The target is a DUF4375 domain-containing protein from Eubacteriales, and the sequence used here may be just one domain of it. Its binding site is mostly helical, with some loop residues, and mixes aromatic and methionine side chains with polar and charged ones.

Target sequence: MTYNAINELIASAESSGHENFWNYDGEIFMLFYDKFQYTPYADIPDTAFMYMEINNWQGMSVRCGVWQYYESGSFQKGKFERVISFLKTNGEKEMADIYACGIHDYANEKYQQNFDYPEEWFDETERVDKWISDYEKYIFKWMYDLIIAHKSDVLALGEA

Starting design, a 63-residue helical minibinder: MKMTPEEIYERIKDLAREAMQNGDEDAFEEAVEMLSENAPSLEDRALEALDSILAKVERKLSQ

Predicted structure:
Amino acid sequence: MTYNAINELIASAESSGHENFWNYDGEIFMLFYDKFQYTPYADIPDTAFMYMEINNWQGMSVRCGVWQYYESGSFQKGKFERVISFLKTNGEKEMADIYACGIHDYANEKYQQNFDYPEEWFDETERVDKWISDYEKYIFKWMYDLIIAHKSDVLALGEA
Amino acid sequence: MKMTPEEIYERIKDLAREAMQNGDEDAFEEAVEMLSENAPSLEDRALEALDSILAKVERKLSQ
């Protein structure tokens, strides 16, 4: 994607407002992922990291149930803690608390043959799924606000 | 003849991009099928991204 195309995408997203952000989110997400997909998590800036992780959290909930997000992340040291810390630091205690509800020891060796996770873990991730569904507009507004507040950093992705 | 996990990932991503940009429902269905068939061979980070992308494509196509 060229620098001018990225500028037009961000300008269109901003002018359309947060309620229409879902129309632009997919292309913006792919731009971030194209840039950072091979970058170690520690080297990804917080804005990019959080945008990608909340997109994954929301998207996996919609497609396959959020328990798979937590299963995957259990193998990715420090990821959940970084998300929770960012959310709390930025005044998102409710989102941080619901996000934390799905965290369990999916990566424990005893589950890796039969994937026989405790049933109560799914009760918790179903509650997270419901919150994500109920607060879909809130999540997309949050992502919109994050991207627009850091618009210059997003535009810089196209200059490389 | 067999695609590598990286080639599978890139192909699914290309299909998803085509579906999102052009409203191509056939590309979306192919991406979903290919992801389902090959998920065990993909890295966790790639799976997360592809699931997220396909959710966004599906929402856009249903409009």

All structures and outcomes here are computed rather than measured, with each effect judged by comparing predicted interfaces. Every step mutates the running best binder, which at first is the starting design.

## Step 1: Ala49Asp

Problem: How does Ala49Asp, in binder helix 3, affect binding?

Solution: The mutant is predicted to bind far more weakly. Ala49 rests against the target's Phe29 and Tyr33, whereas the aspartate version cannot be placed reliably. Burying a charge beside these rings is probably costly. Alanine stays.

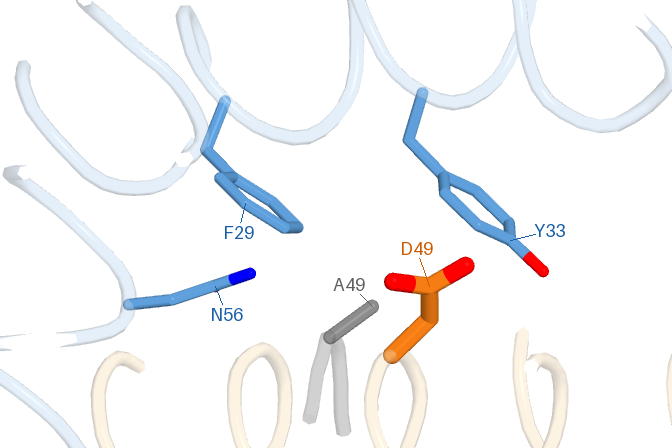
Ala49Asp beside target Phe29, Tyr33 and Asn56, with the old side chain gray, the new one orange and target residues blue. Here and below, any dashes link polar atoms that lie close in one sampled model; the text follows the consensus of the predictions, so the two can differ.

## Step 2: Glu48Gly

Problem: What follows when Glu48Gly removes a side chain from helix 3?

Solution: This is expected to hurt greatly. Glu48 lies against target Asn56 and Met60, hydrogen-bonds to Ser72 and Gln76, and forms a salt bridge with Lys79, despite the target's like-charged Glu53 nearby. With glycine, no dependable binding mode emerges, plausibly because these contacts vanish and the helix loosens. Glutamate is retained.

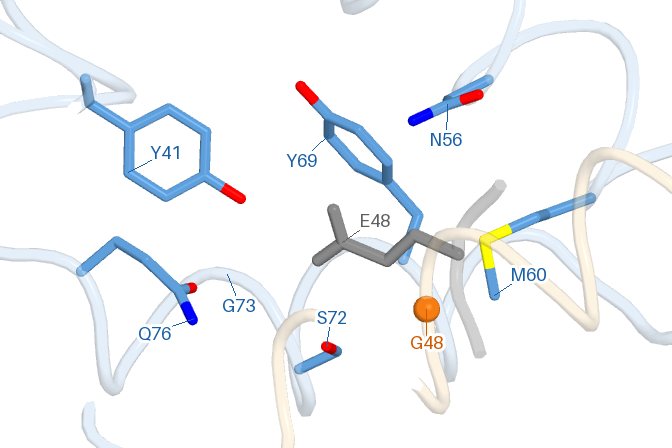
Glu48Gly among target residues including Asn56, Met60, Ser72 and Gln76.

## Step 3: Leu54Glu

Problem: Does Leu54Glu, in helix 3, help or hurt?

Solution: It is predicted to impair binding severely and is dropped. Leu54 leans on target Arg63, and although glutamate could in principle pair with arginine, the mutant's placement is uncertain. The useful contact may be nonpolar packing along the arginine.

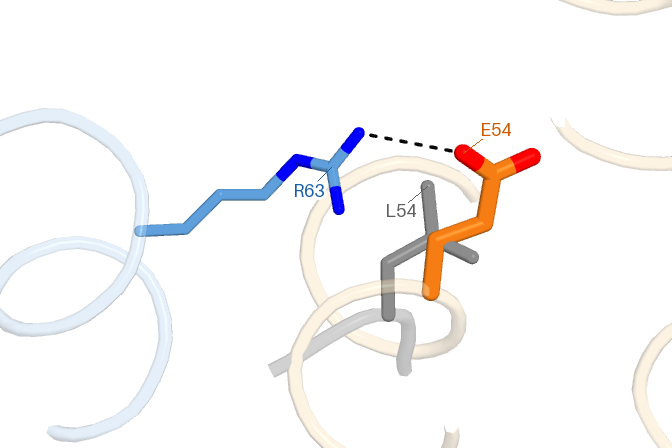
Leu54Glu next to target Arg63.

## Step 4: Lys13Ala

Problem: What does Lys13Ala do in helix 1?

Solution: The design is predicted to bind more weakly. Lys13 forms a salt bridge with target Asp34, while alanine makes no lasting contact. Hydrogen bonds from binder Glu6 to target Tyr38 and from binder Gln21 to target Glu27 also disappear, suggesting that the bridge helps seat the helix. Lysine stays.

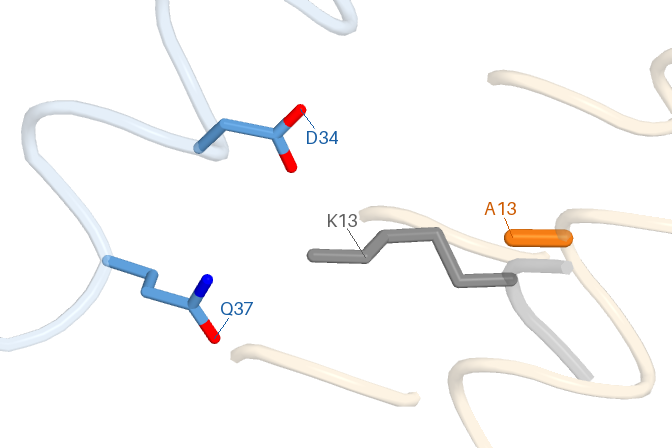
Lys13Ala near target Asp34 and Gln37.

## Step 5: Leu54Lys

Problem: How does a positive charge fare in Leu54Lys?

Solution: It is expected to hurt badly and is discarded. Leucine's packing on target Arg63 gives way to an ill-defined complex. Repulsion may contribute, but since both charges fare poorly here, loss of a hydrophobic side chain is the likelier common cause.

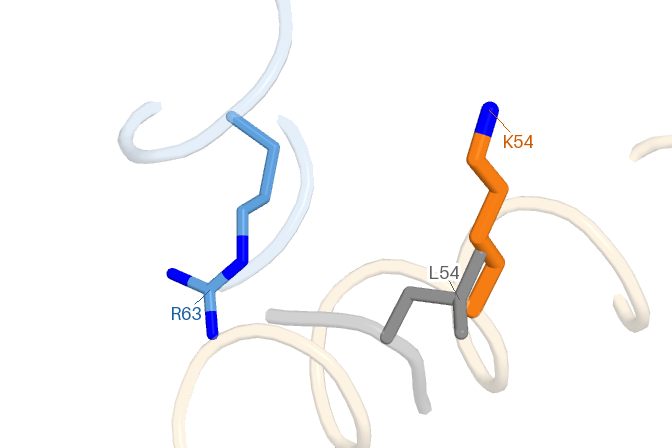
Leu54Lys beside target Arg63.

## Step 6: Ile53Val

Problem: What is the effect of trimming one carbon from helix 3 with Ile53Val?

Solution: The mutation is predicted to impair binding. Both side chains touch target Phe29 and Met30, so the contacts alone do not explain the difference. Valine may fill the space less fully or support the helix less well. Isoleucine remains.

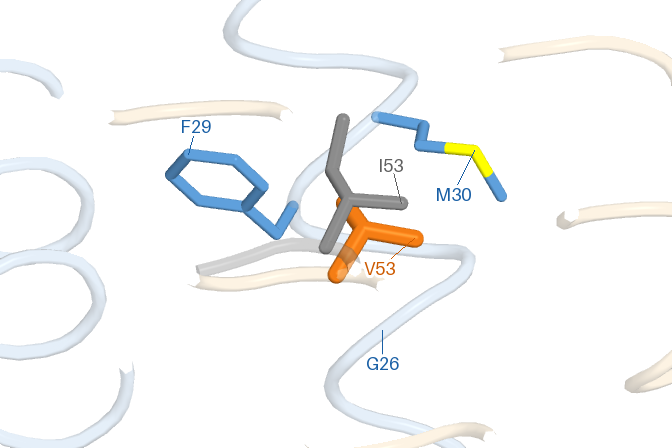
Ile53Val with target Gly26, Phe29 and Met30.

## Step 7: Ala55Val

Problem: What happens when Ala55Val adds bulk to helix 3?

Solution: Much weaker binding is predicted, so alanine is kept. Ala55 sits against target Gly59 and Val62, and valine also reaches Arg63. Meanwhile, binder Glu48 loses its packing on target Ser72, as does binder Lys56 on target Asn55. The branched side chain may wedge the helix out of position.

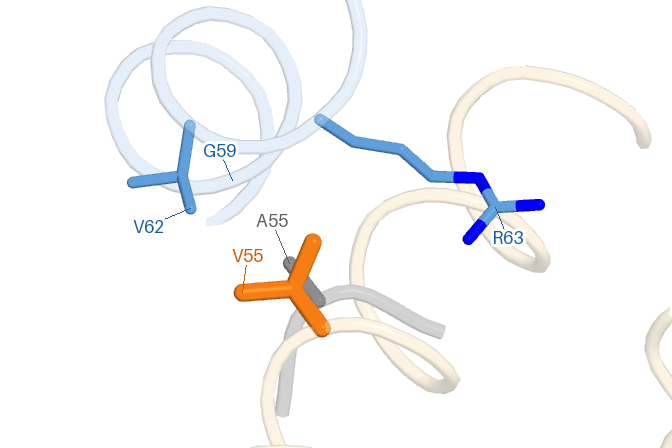
Ala55Val facing target Gly59, Val62 and Arg63.

## Step 8: Leu54Tyr and Arg59Glu

Problem: How do Leu54Tyr and Arg59Glu, both in helix 3, perform together?

Solution: The pair is expected to hurt greatly and is set aside. Beforehand, Leu54 touches target Arg63, while Arg59 lies on target Trp22 and pairs with Glu136. Afterward, the binder has no convincing position. Charge reversal near target Glu136 is a plausible cause, but the two effects cannot be separated.

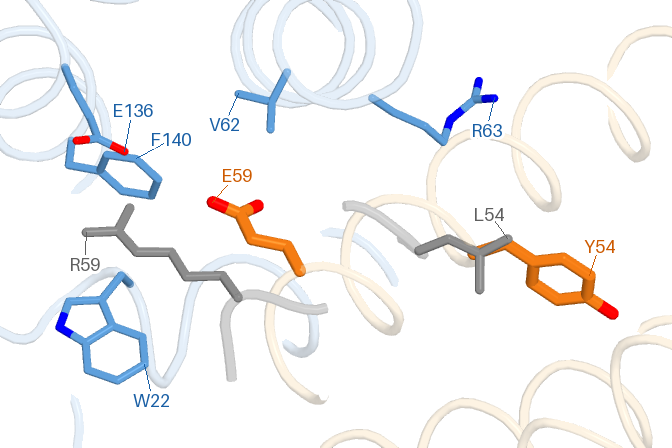
Leu54Tyr and Arg59Glu with target residues including Trp22, Arg63 and Glu136.

## Step 9: Glu10Ile

Problem: What comes of Glu10Ile in helix 1?

Solution: The mutant is predicted to bind far more weakly. Glu10 only grazes target Gln37, yet with isoleucine the complex cannot be modelled reliably. So faint a contact does not explain the result. Glutamate stays.

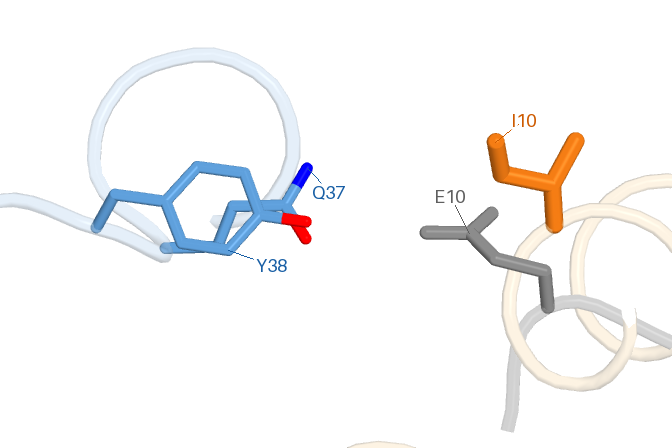
Glu10Ile near target Gln37 and Tyr38.

## Step 10: Leu54Ala

Problem: How does a small nonpolar side chain do in Leu54Ala?

Solution: It is expected to hurt, though less than the charged replacements. Alanine still touches target Arg63. Binder Lys13 gains packing on target Met30 and binder Arg45 a hydrogen bond to the backbone of target Gln37, while binder Glu6 loses its bond to target Tyr38. Leucine's larger nonpolar surface seems preferable, and it is kept.

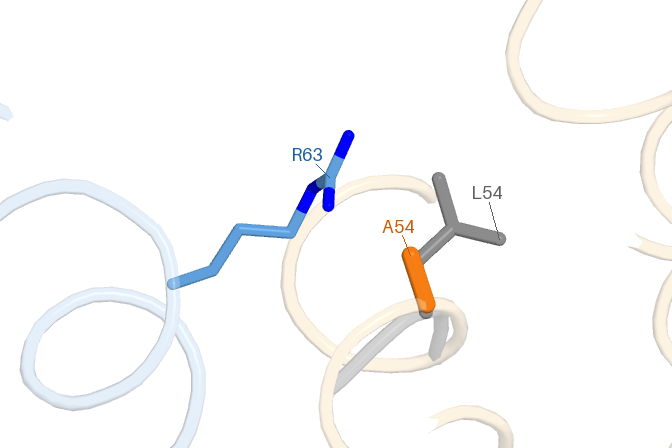
Leu54Ala alongside target Arg63.

## Step 11: Glu48Gln

Problem: What does Glu48Gln do by removing charge while keeping shape?

Solution: It is predicted to impair binding. Glutamine keeps the contacts with target Met60 and Ser72 but loses those with Asn56, Gln76 and Lys79. In this design, those losses apparently outweigh any relief of repulsion from target Glu53. The starting design remains the running best.

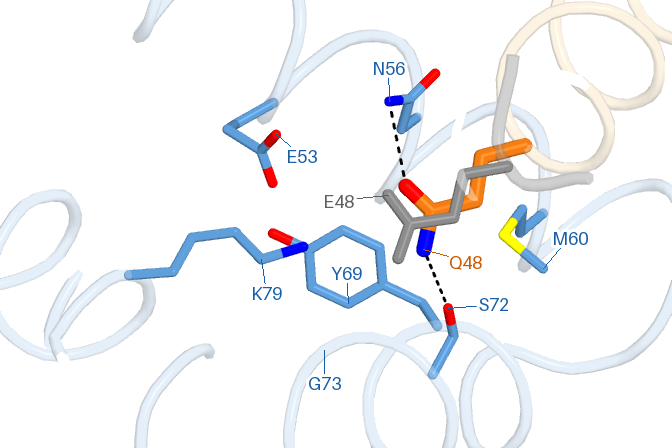
Glu48Gln amid target residues including Glu53, Met60, Ser72 and Lys79.

## Step 12: Ala39Arg

Problem: Does Ala39Arg, in helix 2, help or hurt?

Solution: The mutant is predicted to bind more tightly and becomes the running best. Neither side chain holds a steady contact with the target, so the effect may be indirect. Binder Gln21, Arg45 and Asp51 gain contacts with target Glu27, Gln37 and Cys64, respectively, while binder Glu6, Tyr9 and Ala49 lose ones with target Tyr38, Tyr33 and Phe29. This exchange offers no clear explanation.

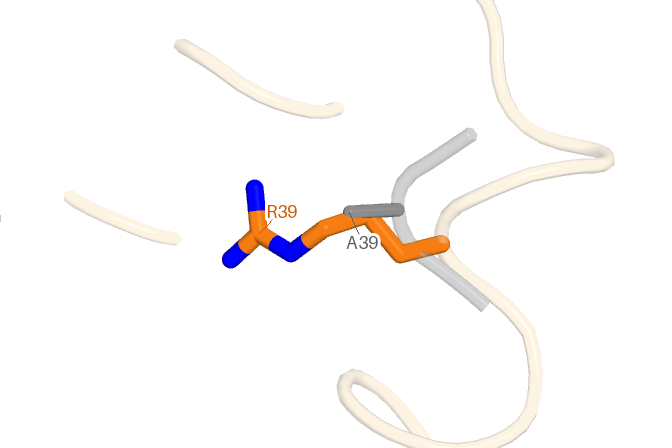
Ala39Arg, with no target residue close enough to be drawn.

## Step 13: Arg59Thr

Problem: With binder Arg39 in place, what does Arg59Thr do near the end of helix 3?

Solution: It is predicted to impair binding sharply, so arginine stays. Threonine gives up both the packing on target Trp22 and the salt bridge with Glu136, and other contacts rearrange. As in step 8, the result fits a need for a long, positive side chain here.

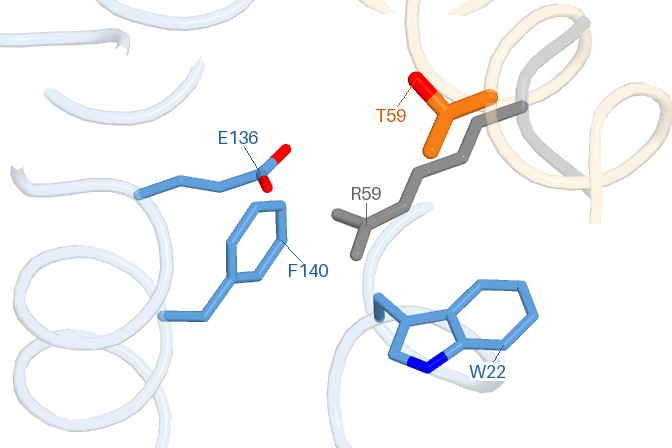
Arg59Thr beside target Trp22, Glu136 and Phe140.

## Step 14: Ser52Thr

Problem: What follows when Ser52Thr adds a methyl group to helix 3?

Solution: This is expected to help, and it joins Ala39Arg in the running best. Serine touches target Phe29 and hydrogen-bonds to Asn56; threonine does the same and also nestles against Asn55 and Asn56. Binder Lys56 trades packing on target Phe29 for a hydrogen bond to target Gln58. The methyl probably fills spare room while the hydroxyl keeps its partner.

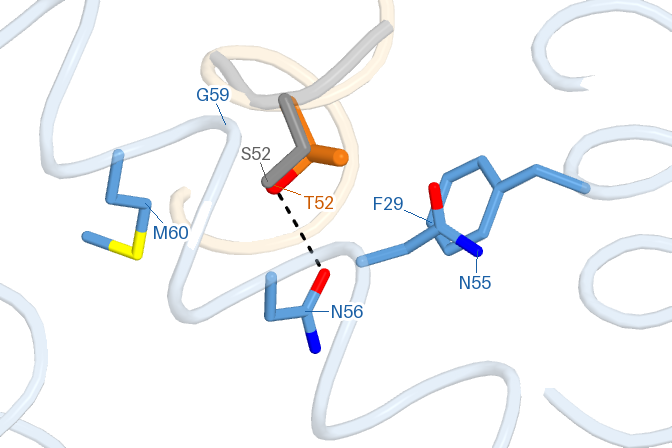
Ser52Thr among target Phe29, Asn55, Asn56, Gly59 and Met60.

## Step 15: Tyr9Glu and Met20Asn

Problem: How do Tyr9Glu and Met20Asn fare together in helix 1?

Solution: They are predicted to improve binding, and both are carried forward. Like tyrosine, Glu9 touches target Tyr33 and hydrogen-bonds to Gln37, but it swaps packing on Gln37 for a hydrogen bond to Tyr33. Met20 lies on target Gly26 and Glu27, whereas Asn20 meets target Met30. Binder Lys13 and Ala49 also gain packing on target Tyr33 and Phe29, respectively. The helix may sit better, but neither mutation can be credited alone.

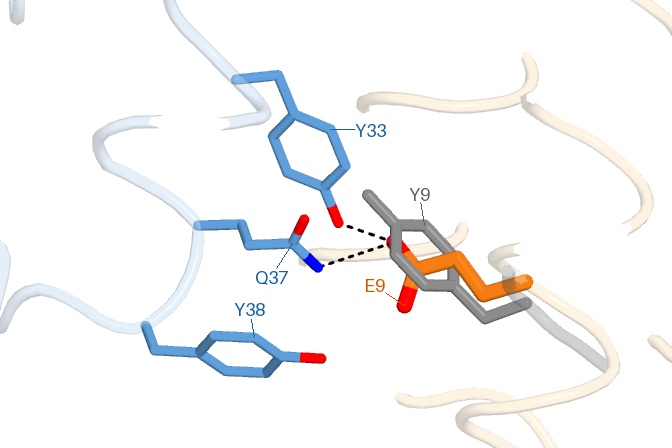
Tyr9Glu with target Tyr33, Gln37 and Tyr38.

## Step 16: Gln21His and Glu48Asn

Problem: What results from combining Gln21His in helix 1 with Glu48Asn in helix 3?

Solution: Predicted binding is about unchanged, and the running best stands. His21 loses glutamine's hydrogen bond to target Glu27. Asn48 keeps contact with target Met60 and Ser72, loses Gln76 and Lys79, and avoids the like charge of Glu53. New contacts from binder Asp44 to target Ser72 and binder Arg45 to target Gln37 may compensate, though neither mutation's own effect is known.

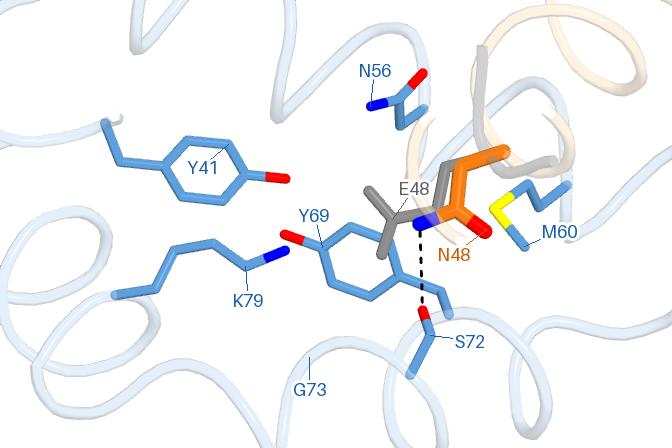
Glu48Asn near target residues including Asn56, Met60, Ser72 and Lys79.

## What the target wants

The overall best design carries Tyr9Glu, Met20Asn, Ala39Arg and Ser52Thr. Its interface is modelled with confidence, and it is predicted to bind far more tightly than the starting design.

Final sequence: MKMTPEEIEERIKDLAREANQNGDEDAFEEAVEMLSENRPSLEDRALEALDTILAKVERKLSQ

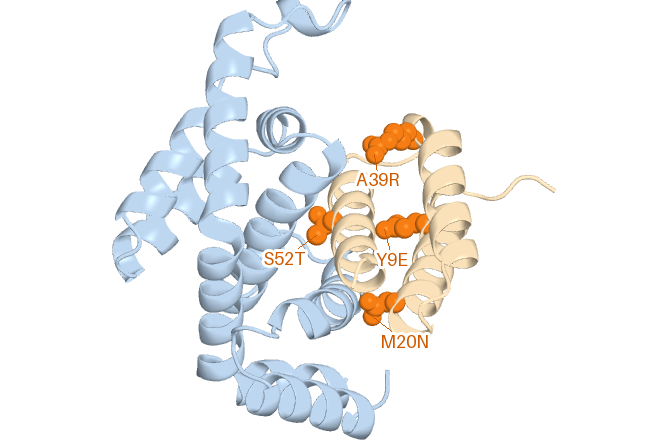
The whole final complex, with the target pale blue, the binder pale orange and side chains that differ from the start as orange spheres.

The predictions favor an interface carried mainly by binder helix 3, with closely fitted side chains: small alanines at 49 and 55, threonine at 52, isoleucine at 53 against target Phe29 and Met30, and leucine at 54 against target Arg63.

Around this core, they favor complementary charges: binder Arg59 with target Glu136, binder Lys13 with target Asp34, and binder Glu48 with target Lys79, although asparagine at 48 is tolerated alongside Gln21His in the improved design. They also favor binder Glu9 and Asn20 as a pair and, for unclear reasons, binder Glu10 and Arg39.

The predictions argue against aspartate at binder position 49, either charge at 54, branched bulk at 55, glycine or glutamine at 48, and shorter side chains at 13, 53, 54 and 59.